# Designing a minibinder against bacterial methionine aminopeptidase

A surface built largely from loops asks a binder to handle several kinds of chemistry at once. At this site on bacterial methionine aminopeptidase, tryptophan and proline rings lay among charged side chains and exposed backbone groups, so covering the nonpolar patches also meant accommodating their polar neighbours. All structures, and all verdicts on whether a swap strengthened, weakened or maintained binding, came from computation rather than measurement.

Target sequence: MIRLKTAEQIKRIKESCRILVETFQYIQQFVQPGIKTIEIDREVENFIQAKHGIPAFKGFNGFPGSACISIDDQVVHGIPGQRKLENGQIVGVDIGINFNGYFSDSAFTFPVGKIDAAARRLLTITRESLYKGIEQAKVGNRLSGISHAIQVHAESNGYSVVRELVGHGVGLDVWEPPQIPNYGAPGKGIKLQSGMVVALEPMINIGDYDVETGEDDWTVVTVDGSLSAHFEHTIAITDNGTEILTEGVGK

Starting minibinder, 64 residues: EIDEVIREFAEILLELKNSNASEEELEEFWFRFTKFVSRFYRKDFLEIYREMRKIYEKIVFGED

The predicted pose of the binder on its target:
Amino acid sequence: MIRLKTAEQIKRIKESCRILVETFQYIQQFVQPGIKTIEIDREVENFIQAKHGIPAFKGFNGFPGSACISIDDQVVHGIPGQRKLENGQIVGVDIGINFNGYFSDSAFTFPVGKIDAAARRLLTITRESLYKGIEQAKVGNRLSGISHAIQVHAESNGYSVVRELVGHGVGLDVWEPPQIPNYGAPGKGIKLQSGMVVALEPMINIGDYDVETGEDDWTVVTVDGSLSAHFEHTIAITDNGTEILTEGVGK
Amino acid sequence: EIDEVIREFAEILLELKNSNASEEELEEFWFRFTKFVSRFYRKDFLEIYREMRKIYEKIVFGED
């Protein structure tokens, strides 16, 4: 059942999203060469707990971290650990918060030190594809309008879209229906309704779209070893328009 | 065993489609089955999901 949120529930989800934005703004100072990904994860967990939230990903299907931290060719679900960030890498950070039973979800891919032009362009185009999808997230539109808009922007710029990992409903749980692919033909799927709260999260590869699960059974990597970028917003779709609840992540 | 999971998905989805399940009911089944796979077949999730998505598009959207 797709859960339509009331105005009061959206208000509470927005409170969770506000803490998430603050979490990202706090931890981005630590995204620099030499830091271990587990150190970033600890800062994430401590900040969330200090705000009286619960890291939504910790323990989800056994995931050990509070954040997913994915470097370079790691698409998503990277496990925080002893690996140190190095100048020239890109690192995707994905965080979810449970605040008083209301859930937020967002991701941002940061440069580590100075990155080359190819990496910079990937980050720019991937983030733009997210906003192209958001432009289509309106009451009455078909779900695949979002998917198609993401795909067209990424592919027209020479990149590829990950097929196996998708946006989703969020707000009363961290992972709810519907599923929102980042590709597809327009005019398909359910109609978007007022009260839907969803996470849109393009994952875009410089090379081919093929991905595989790494040896840790969590980290998803590109098969060809090419860079992948991940950006995500939680948004509310209402009769009064669509609001980006996680606006401010990465600023 | 992956083949059995994928076959079960296809059989149930086809039964739902032939019983005139709504677009929302098909989406709900798709989500619940994906969640099941993510929990119990995590190592094989990407392979299973790719096959499930091909089947979903064929049965639900009529794509060949």

The binder's helix 2 ran along the target's N-terminus and its loop from Trp175 to Gln179. A connecting loop reached target Asp217 and Trp218, and helix 3 crossed the region around target Glu164. Each mutant was made from, and compared with, the best design so far, called the incumbent.

## Helix 3 and the end of helix 2

Leu46Glu + Tyr49Thr, both in helix 3, scored far below the starting design. Binder Leu46 had nestled among target Glu164, Leu165, Val211, Glu212, Thr213 and Val220, while binder Tyr49 had lain against target Glu164 and Val166 and hydrogen-bonded to Gln179. The mutant could not be placed reliably. A carboxylate probably suited these nonpolar and acidic neighbours poorly, although losing the tyrosine ring may also have mattered.

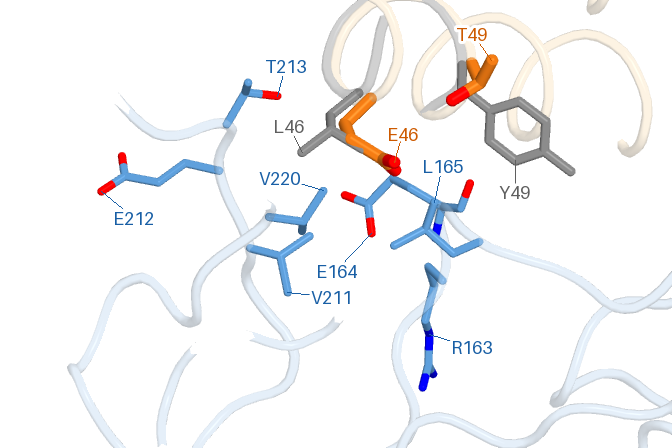
Leu46Glu + Tyr49Thr overlaid on the earlier pose, with old side chains in gray, new ones in orange and target residues, including Glu164, Leu165 and Val220, in blue. Each close-up shows one of several predicted models, with close polar atoms joined by dashes; the text follows the consensus of the predictions, so the two can differ.

Arg39Tyr, late in helix 2, was predicted to be advantageous and became the incumbent. The arginine had only grazed target Asn61, whereas the tyrosine rested against it, perhaps because a flat ring gives an amide a better surface to lean on. Elsewhere, binder Arg50 gained a hydrogen bond to the backbone of target Val211, and binder Glu57 gained one to target Tyr183, while binder Trp30 and Thr34 lost some contact.

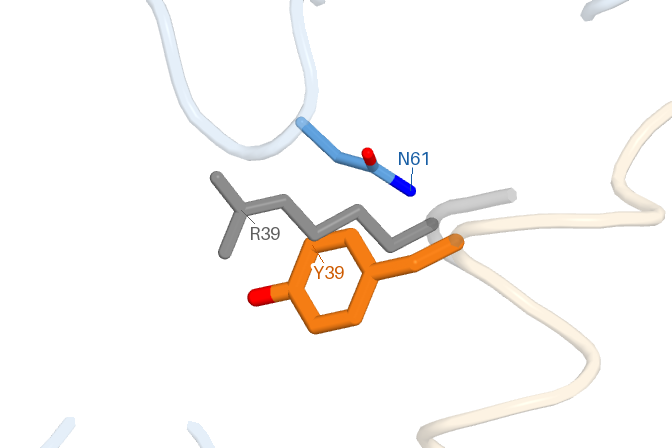
Arg39Tyr beside target Asn61.

Predicted affinity was far lower for Glu28Trp + Ser38Leu + Arg42Val + Arg50Tyr, which yielded no dependable model of the complex. The swaps removed side chains that had hydrogen-bonded to the target backbone: binder Glu28 to Met1, Arg42 to Asp217 and Arg50 to Val211. Arg50 had also formed a salt bridge with target Glu164. Withdrawing positive charge from an acidic region was one plausible cause.

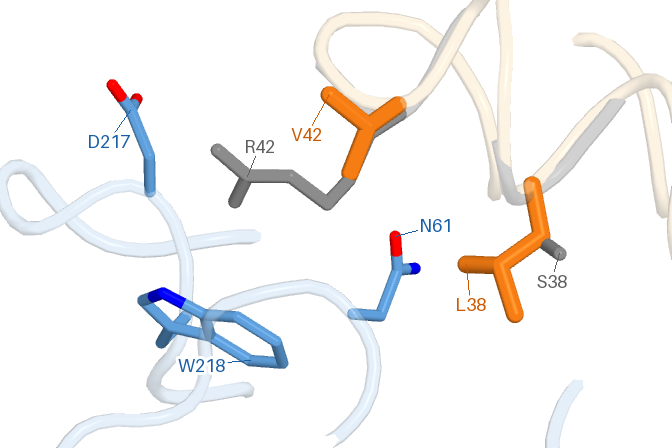
Arg42Val and Ser38Leu superimposed on the earlier pose, with target Asn61, Asp217 and Trp218.

## Around target Trp175 and Glu164

Phe31Thr + Glu57Trp scored far below the incumbent. In helix 2, Phe31 had covered target Trp175, Glu176 and Pro177, and the smaller threonine no longer reached Glu176. In helix 3, Trp57 traded the hydrogen bond to target Tyr183 for a glancing contact with Pro181. Either loss could have been responsible, and new contacts made by binder Glu24 and Thr34 did not compensate.

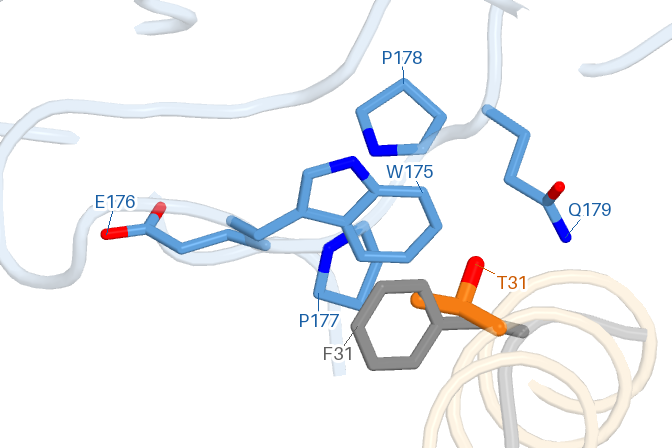
Phe31Thr against the target loop from Trp175 to Gln179.

The combination Trp30Ser + Leu46Glu + Tyr49Phe + Arg50Val was predicted to be severely damaging. Binder Ser30 still hydrogen-bonded to target Gln179, and binder Phe49 lay against target Glu164 and Val166. Binder Glu46 found a hydrogen bond to target Thr213 but lost Val211 and Glu212. Target Glu164 now had an acidic neighbour and no salt bridge to binder position 50, which suggested an electrostatic penalty.

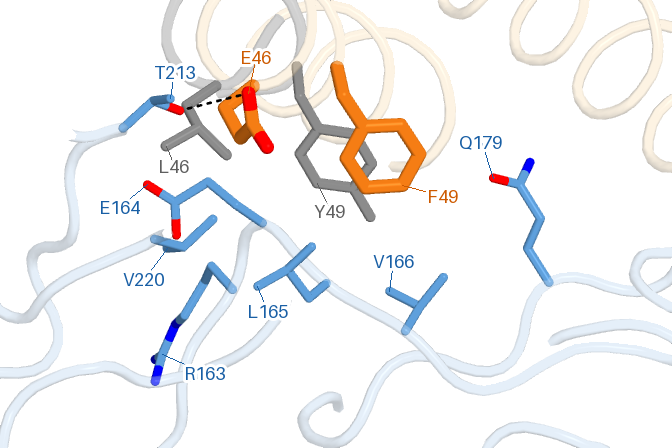
Leu46Glu and Tyr49Phe with target residues including Glu164, Val166, Gln179 and Thr213.

Glu23Trp + Tyr39Gln + Leu46His + Glu57Met also scored far below the incumbent, and its position on the target was uncertain. It gave up binder Glu23's salt bridge to target Arg142, the ring against target Asn61 and the glutamate bonded to target Tyr183. It also put a polar imidazole in place of the binder's well-enclosed leucine. The cost could not be divided among these changes.

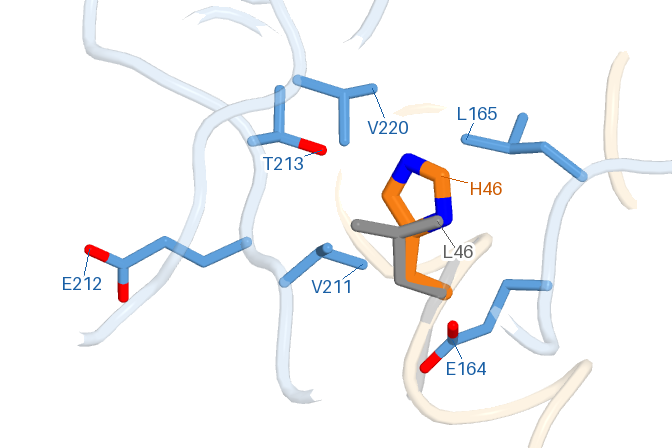
Leu46His laid onto the earlier pose among target Glu164, Leu165, Val211 and Val220.

With Glu27Arg + Glu28Asp, adjacent swaps in helix 2, predicted affinity was much lower. Binder Glu27 had rested on target Pro178 and hydrogen-bonded to the backbone of Gln179, while binder Glu28 had reached the backbone of target Met1. No trustworthy arrangement emerged for the mutant. Arginine cannot stand in for a carboxylate as a hydrogen-bond acceptor, and aspartate has a shorter reach than glutamate, so either bond may have been forfeited.

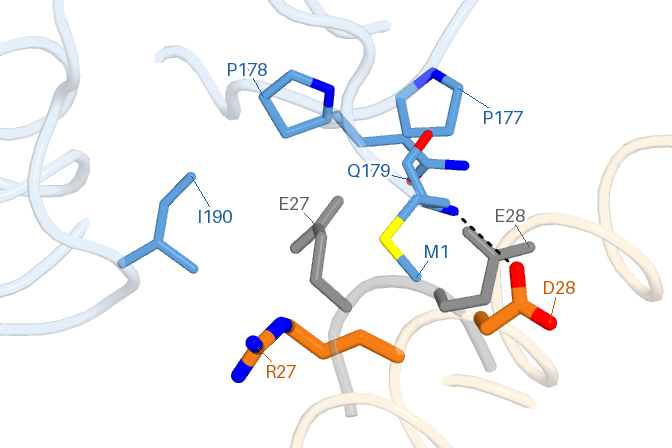
Glu27Arg + Glu28Asp near target Met1, Pro177, Pro178 and Gln179.

Tyr39His + Arg42Ile + Phe45Arg + Leu46Tyr, spanning the turn from helix 2 into helix 3, was predicted to be highly damaging and left the binding mode unresolved. Binder Phe45 had made little contact, but Arg42 had leaned on target Trp218 and bonded to the Asp217 backbone, a bond that an isoleucine side chain cannot make. The smaller ring at position 39 and the added bulk at 46 were further possible causes.

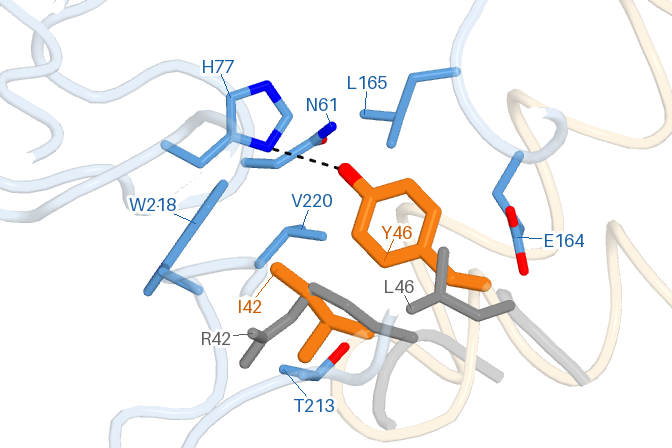
Leu46Tyr and Arg42Ile with target residues including Glu164, Leu165, Trp218 and Val220.

Phe31Val + Arg50Leu scored far below the incumbent and could not be positioned with confidence. Both new side chains were hydrophobic, but valine lacked the broad face that had covered target Trp175 to Pro177, and leucine could neither pair with target Glu164 nor bond to the Val211 backbone. Nonpolar character alone was apparently insufficient at one or both positions.

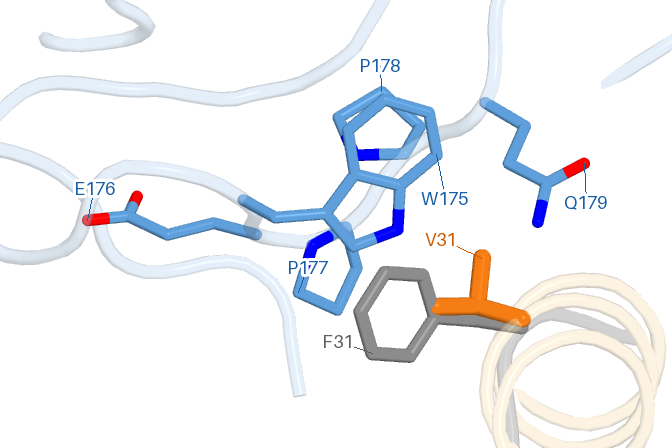
Phe31Val overlaid on the earlier pose beside target Trp175, Glu176 and Pro177.

On its own, Leu46Tyr gave a far lower predicted affinity. The tyrosine kept contact with target Glu164 and met Leu165 and Val220, but left the strand residues Val211, Glu212 and Thr213. This mutant isolated binder position 46 as sensitive. The recess seemed to fit a compact, branched side chain better than a long, rigid ring with a polar tip.

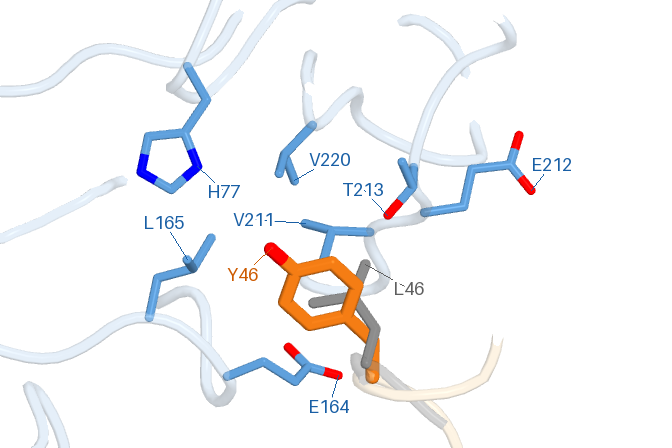
Leu46Tyr surrounded by target His77, Glu164, Leu165, Val211 to Thr213, and Val220.

## Along the face of helix 2

Glu23Trp + Ser38Phe, at opposite ends of helix 2, scored above the incumbent, and both swaps were carried forward with Tyr39. Binder Ser38 had merely brushed target Asn61. Phe38 settled against target Asn61, Trp175 and Trp218 and added a backbone hydrogen bond to Asn61. Binder Trp23 lost the salt bridge to target Arg142 and lay on Gly189 and Ile190. Filling the space by the target's tryptophans looked the likelier source of the gain, but the swaps were not separated here.

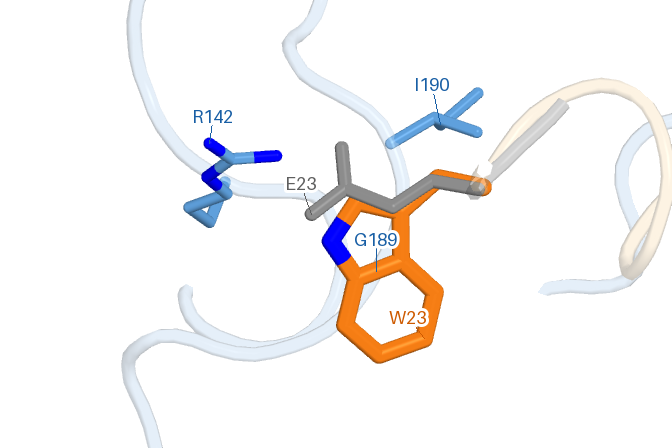
Glu23Trp with target Arg142, Gly189 and Ile190.

Predicted affinity was far lower with Glu27Leu + Phe31Leu + Thr34Val + Leu46Lys, for which no convincing complex formed. The new side chains at binder positions 27 and 34 could not hydrogen-bond to target Gln179 as the old ones had, and position 31 lost its ring. Lys46 complemented the nearby target glutamates in charge, but may have been costly to bury beside Leu165, Val211 and Val220.

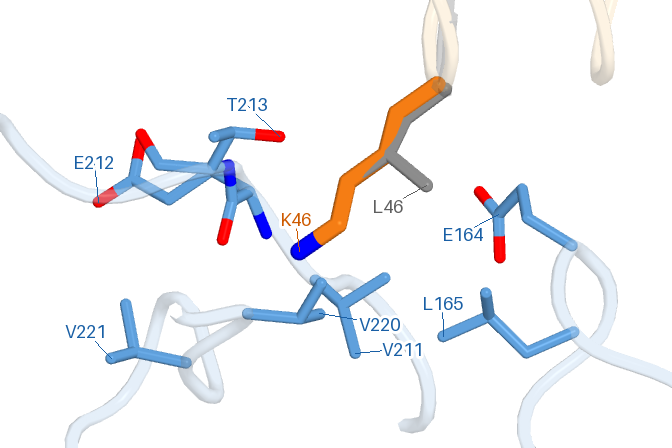
Leu46Lys superimposed on the earlier pose, with target Glu164, Leu165, Glu212 and Val220.

Trp23Glu + Glu28Val + Trp30Leu + Phe45Tyr was predicted to be advantageous and took over as the incumbent. Restoring binder Glu23 recovered the salt bridge to target Arg142. Binder Val28 exchanged a hydrogen bond for nonpolar contact with target Met1 and Pro177, a reasonable match for a small hydrophobic group. Binder Leu30 stayed against target Gln179 without the earlier backbone hydrogen bond, and binder Tyr45 remained peripheral. Binder Glu24 also engaged target Ile2, while binder Arg50 lost its bond to target Val211. The gain belonged to the set as a whole.

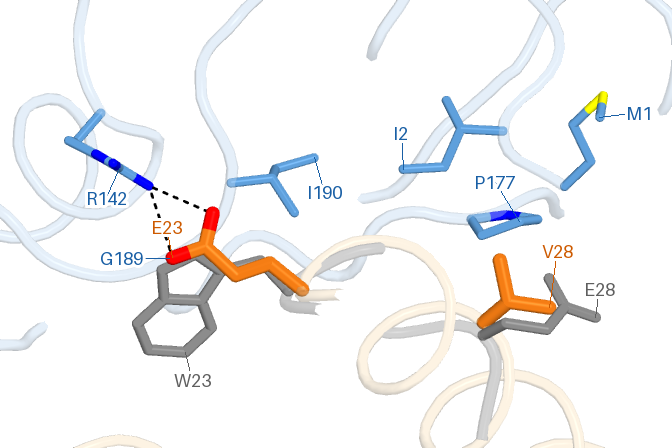
Trp23Glu and Glu28Val with target residues including Met1, Ile2, Arg142 and Pro177.

Phe31Arg + Thr34Ser + Phe38Asn + Phe61Leu scored far below this incumbent, with no reliable placement. Binder Phe31 and Thr34 had both touched target Trp175, and binder Phe38 had sat among target Phe60, Asn61, Trp175 and Trp218. In helix 3, Phe61 had covered target Lys188 and Gly189. Stripping away so much aromatic surface probably undermined the fit.

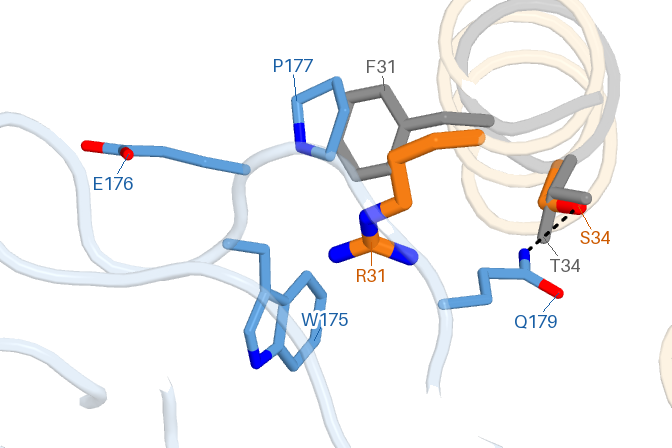
Phe31Arg and Thr34Ser beside target Trp175, Glu176, Pro177 and Gln179.

## The binder's C-terminus and the flanks of the site

Glu63Asp, in the binder's tail, was predicted to be tolerated, scoring about level with the incumbent, which was retained. The glutamate had only skimmed target Ala185 and Lys188, and the aspartate still brushed Lys188. With the charge preserved and so little contact at stake, the shorter side chain presumably made little difference.

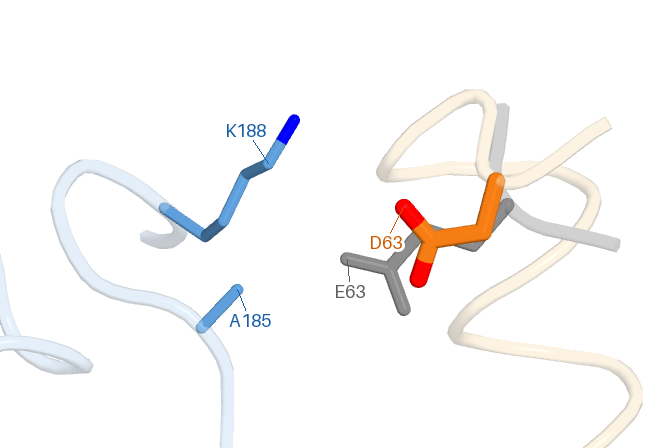
Glu63Asp near target Ala185 and Lys188.

For Glu27Leu + Phe38Trp + Tyr39Lys + Phe61Trp, predicted affinity was much lower and the bound geometry was uncertain. Binder positions 38 and 61 stayed aromatic, although tryptophan may have been too large for the spaces phenylalanine had occupied. The mutant also lacked the carboxylate that bonded to target Gln179 and the tyrosine ring against target Asn61, so crowding was only one possible explanation.

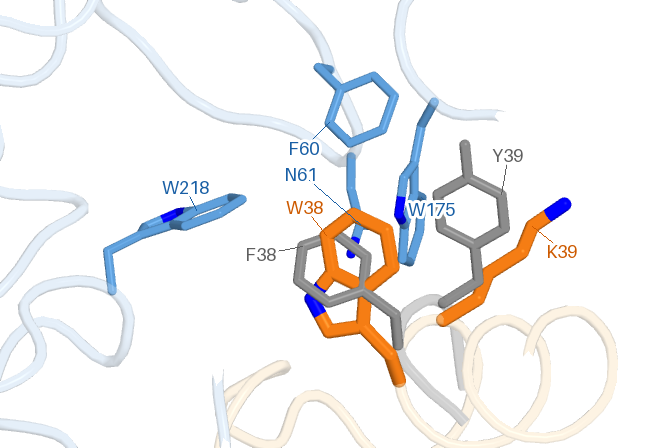
Phe38Trp and Tyr39Lys laid onto the earlier pose, with target Phe60, Asn61, Trp175 and Trp218.

Glu24Lys + Arg32Ala, both in helix 2, scored below the incumbent. Binder Lys24 still touched target Ile2 but hydrogen-bonded to Gln193 instead of the Ile2 backbone. Binder Ala32 lost the arginine's faint contact with target Met1. New contacts from binder Glu27 to target Ile2 and from binder Arg53 to target Gln179 did not make up the difference, which might have reflected the lost hold on the target's N-terminal backbone.

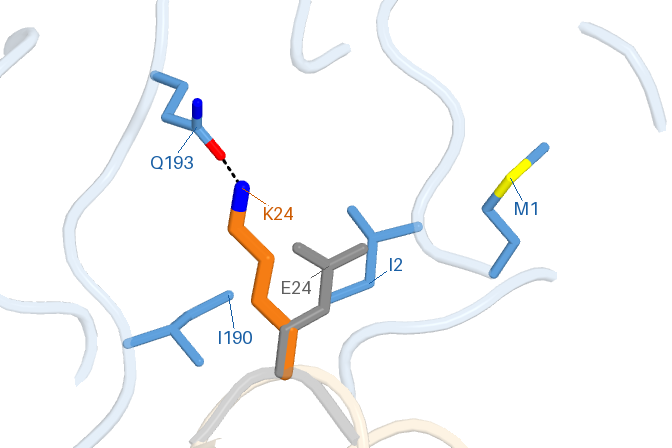
Glu24Lys with target Met1, Ile2, Ile190 and Gln193.

Arg32His alone left predicted affinity essentially unchanged and was not adopted. The histidine made no lasting contact with the target, so the arginine's light touch on target Met1 appeared dispensable. That pointed toward Glu24Lys as the cause of the preceding loss, although alanine at position 32 was never examined alone.

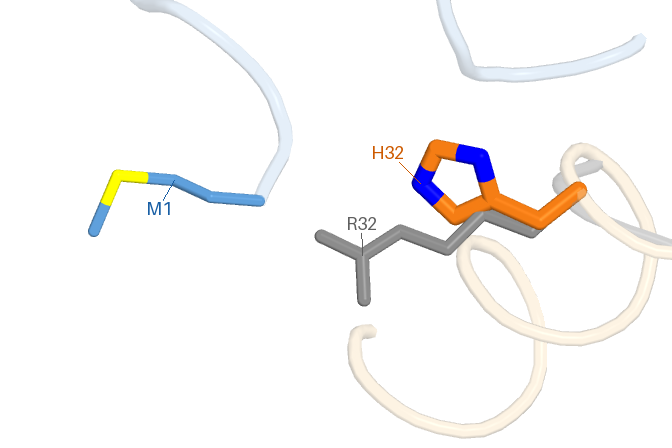
Arg32His near target Met1.

## The interface as a whole

The best design overall carried Glu28Val + Trp30Leu + Ser38Phe + Arg39Tyr + Phe45Tyr. Its predicted affinity was far higher than that of the starting design, and its interface was modelled with confidence.

Final sequence: EIDEVIREFAEILLELKNSNASEEELEVFLFRFTKFVFYFYRKDYLEIYREMRKIYEKIVFGED

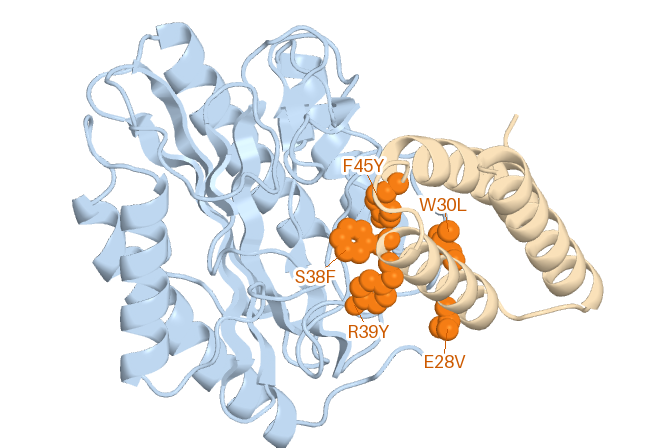
The whole final complex, with the target in pale blue, the binder in pale orange and side chains that differ from the start as orange spheres.

The predictions favored a binder with closely fitted nonpolar side chains: Leu46 in the recess by target Leu165, Val211 and Val220, Phe31 over target Trp175 and Pro177, Phe38 beside target Trp175 and Trp218, and Tyr39 against target Asn61. Single swaps supported the choices at binder positions 39 and 46. The case for the phenylalanines rested on combined mutants, as did that for the aliphatic Val28 and Leu30.

Around these, the favored design matched polar groups to specific partners. Binder Glu23 paired with target Arg142, and binder Arg50 with target Glu164. Binder Glu24, Glu27 and Arg42 bonded to the target backbone at Ile2, Gln179 and Asp217, respectively, while the hydroxyl-bearing Thr34 and Tyr49 bonded to target Gln179. Peripheral binder positions 32 and 63 each tolerated a swap.

The predictions argued against tyrosine at binder position 46 and, with the caution due to combined swaps, against charged or polar residues there. On the same terms, they disfavored giving up the rings at 31 and 38, the carboxylates at 24 and 27, or the arginines at 42 and 50.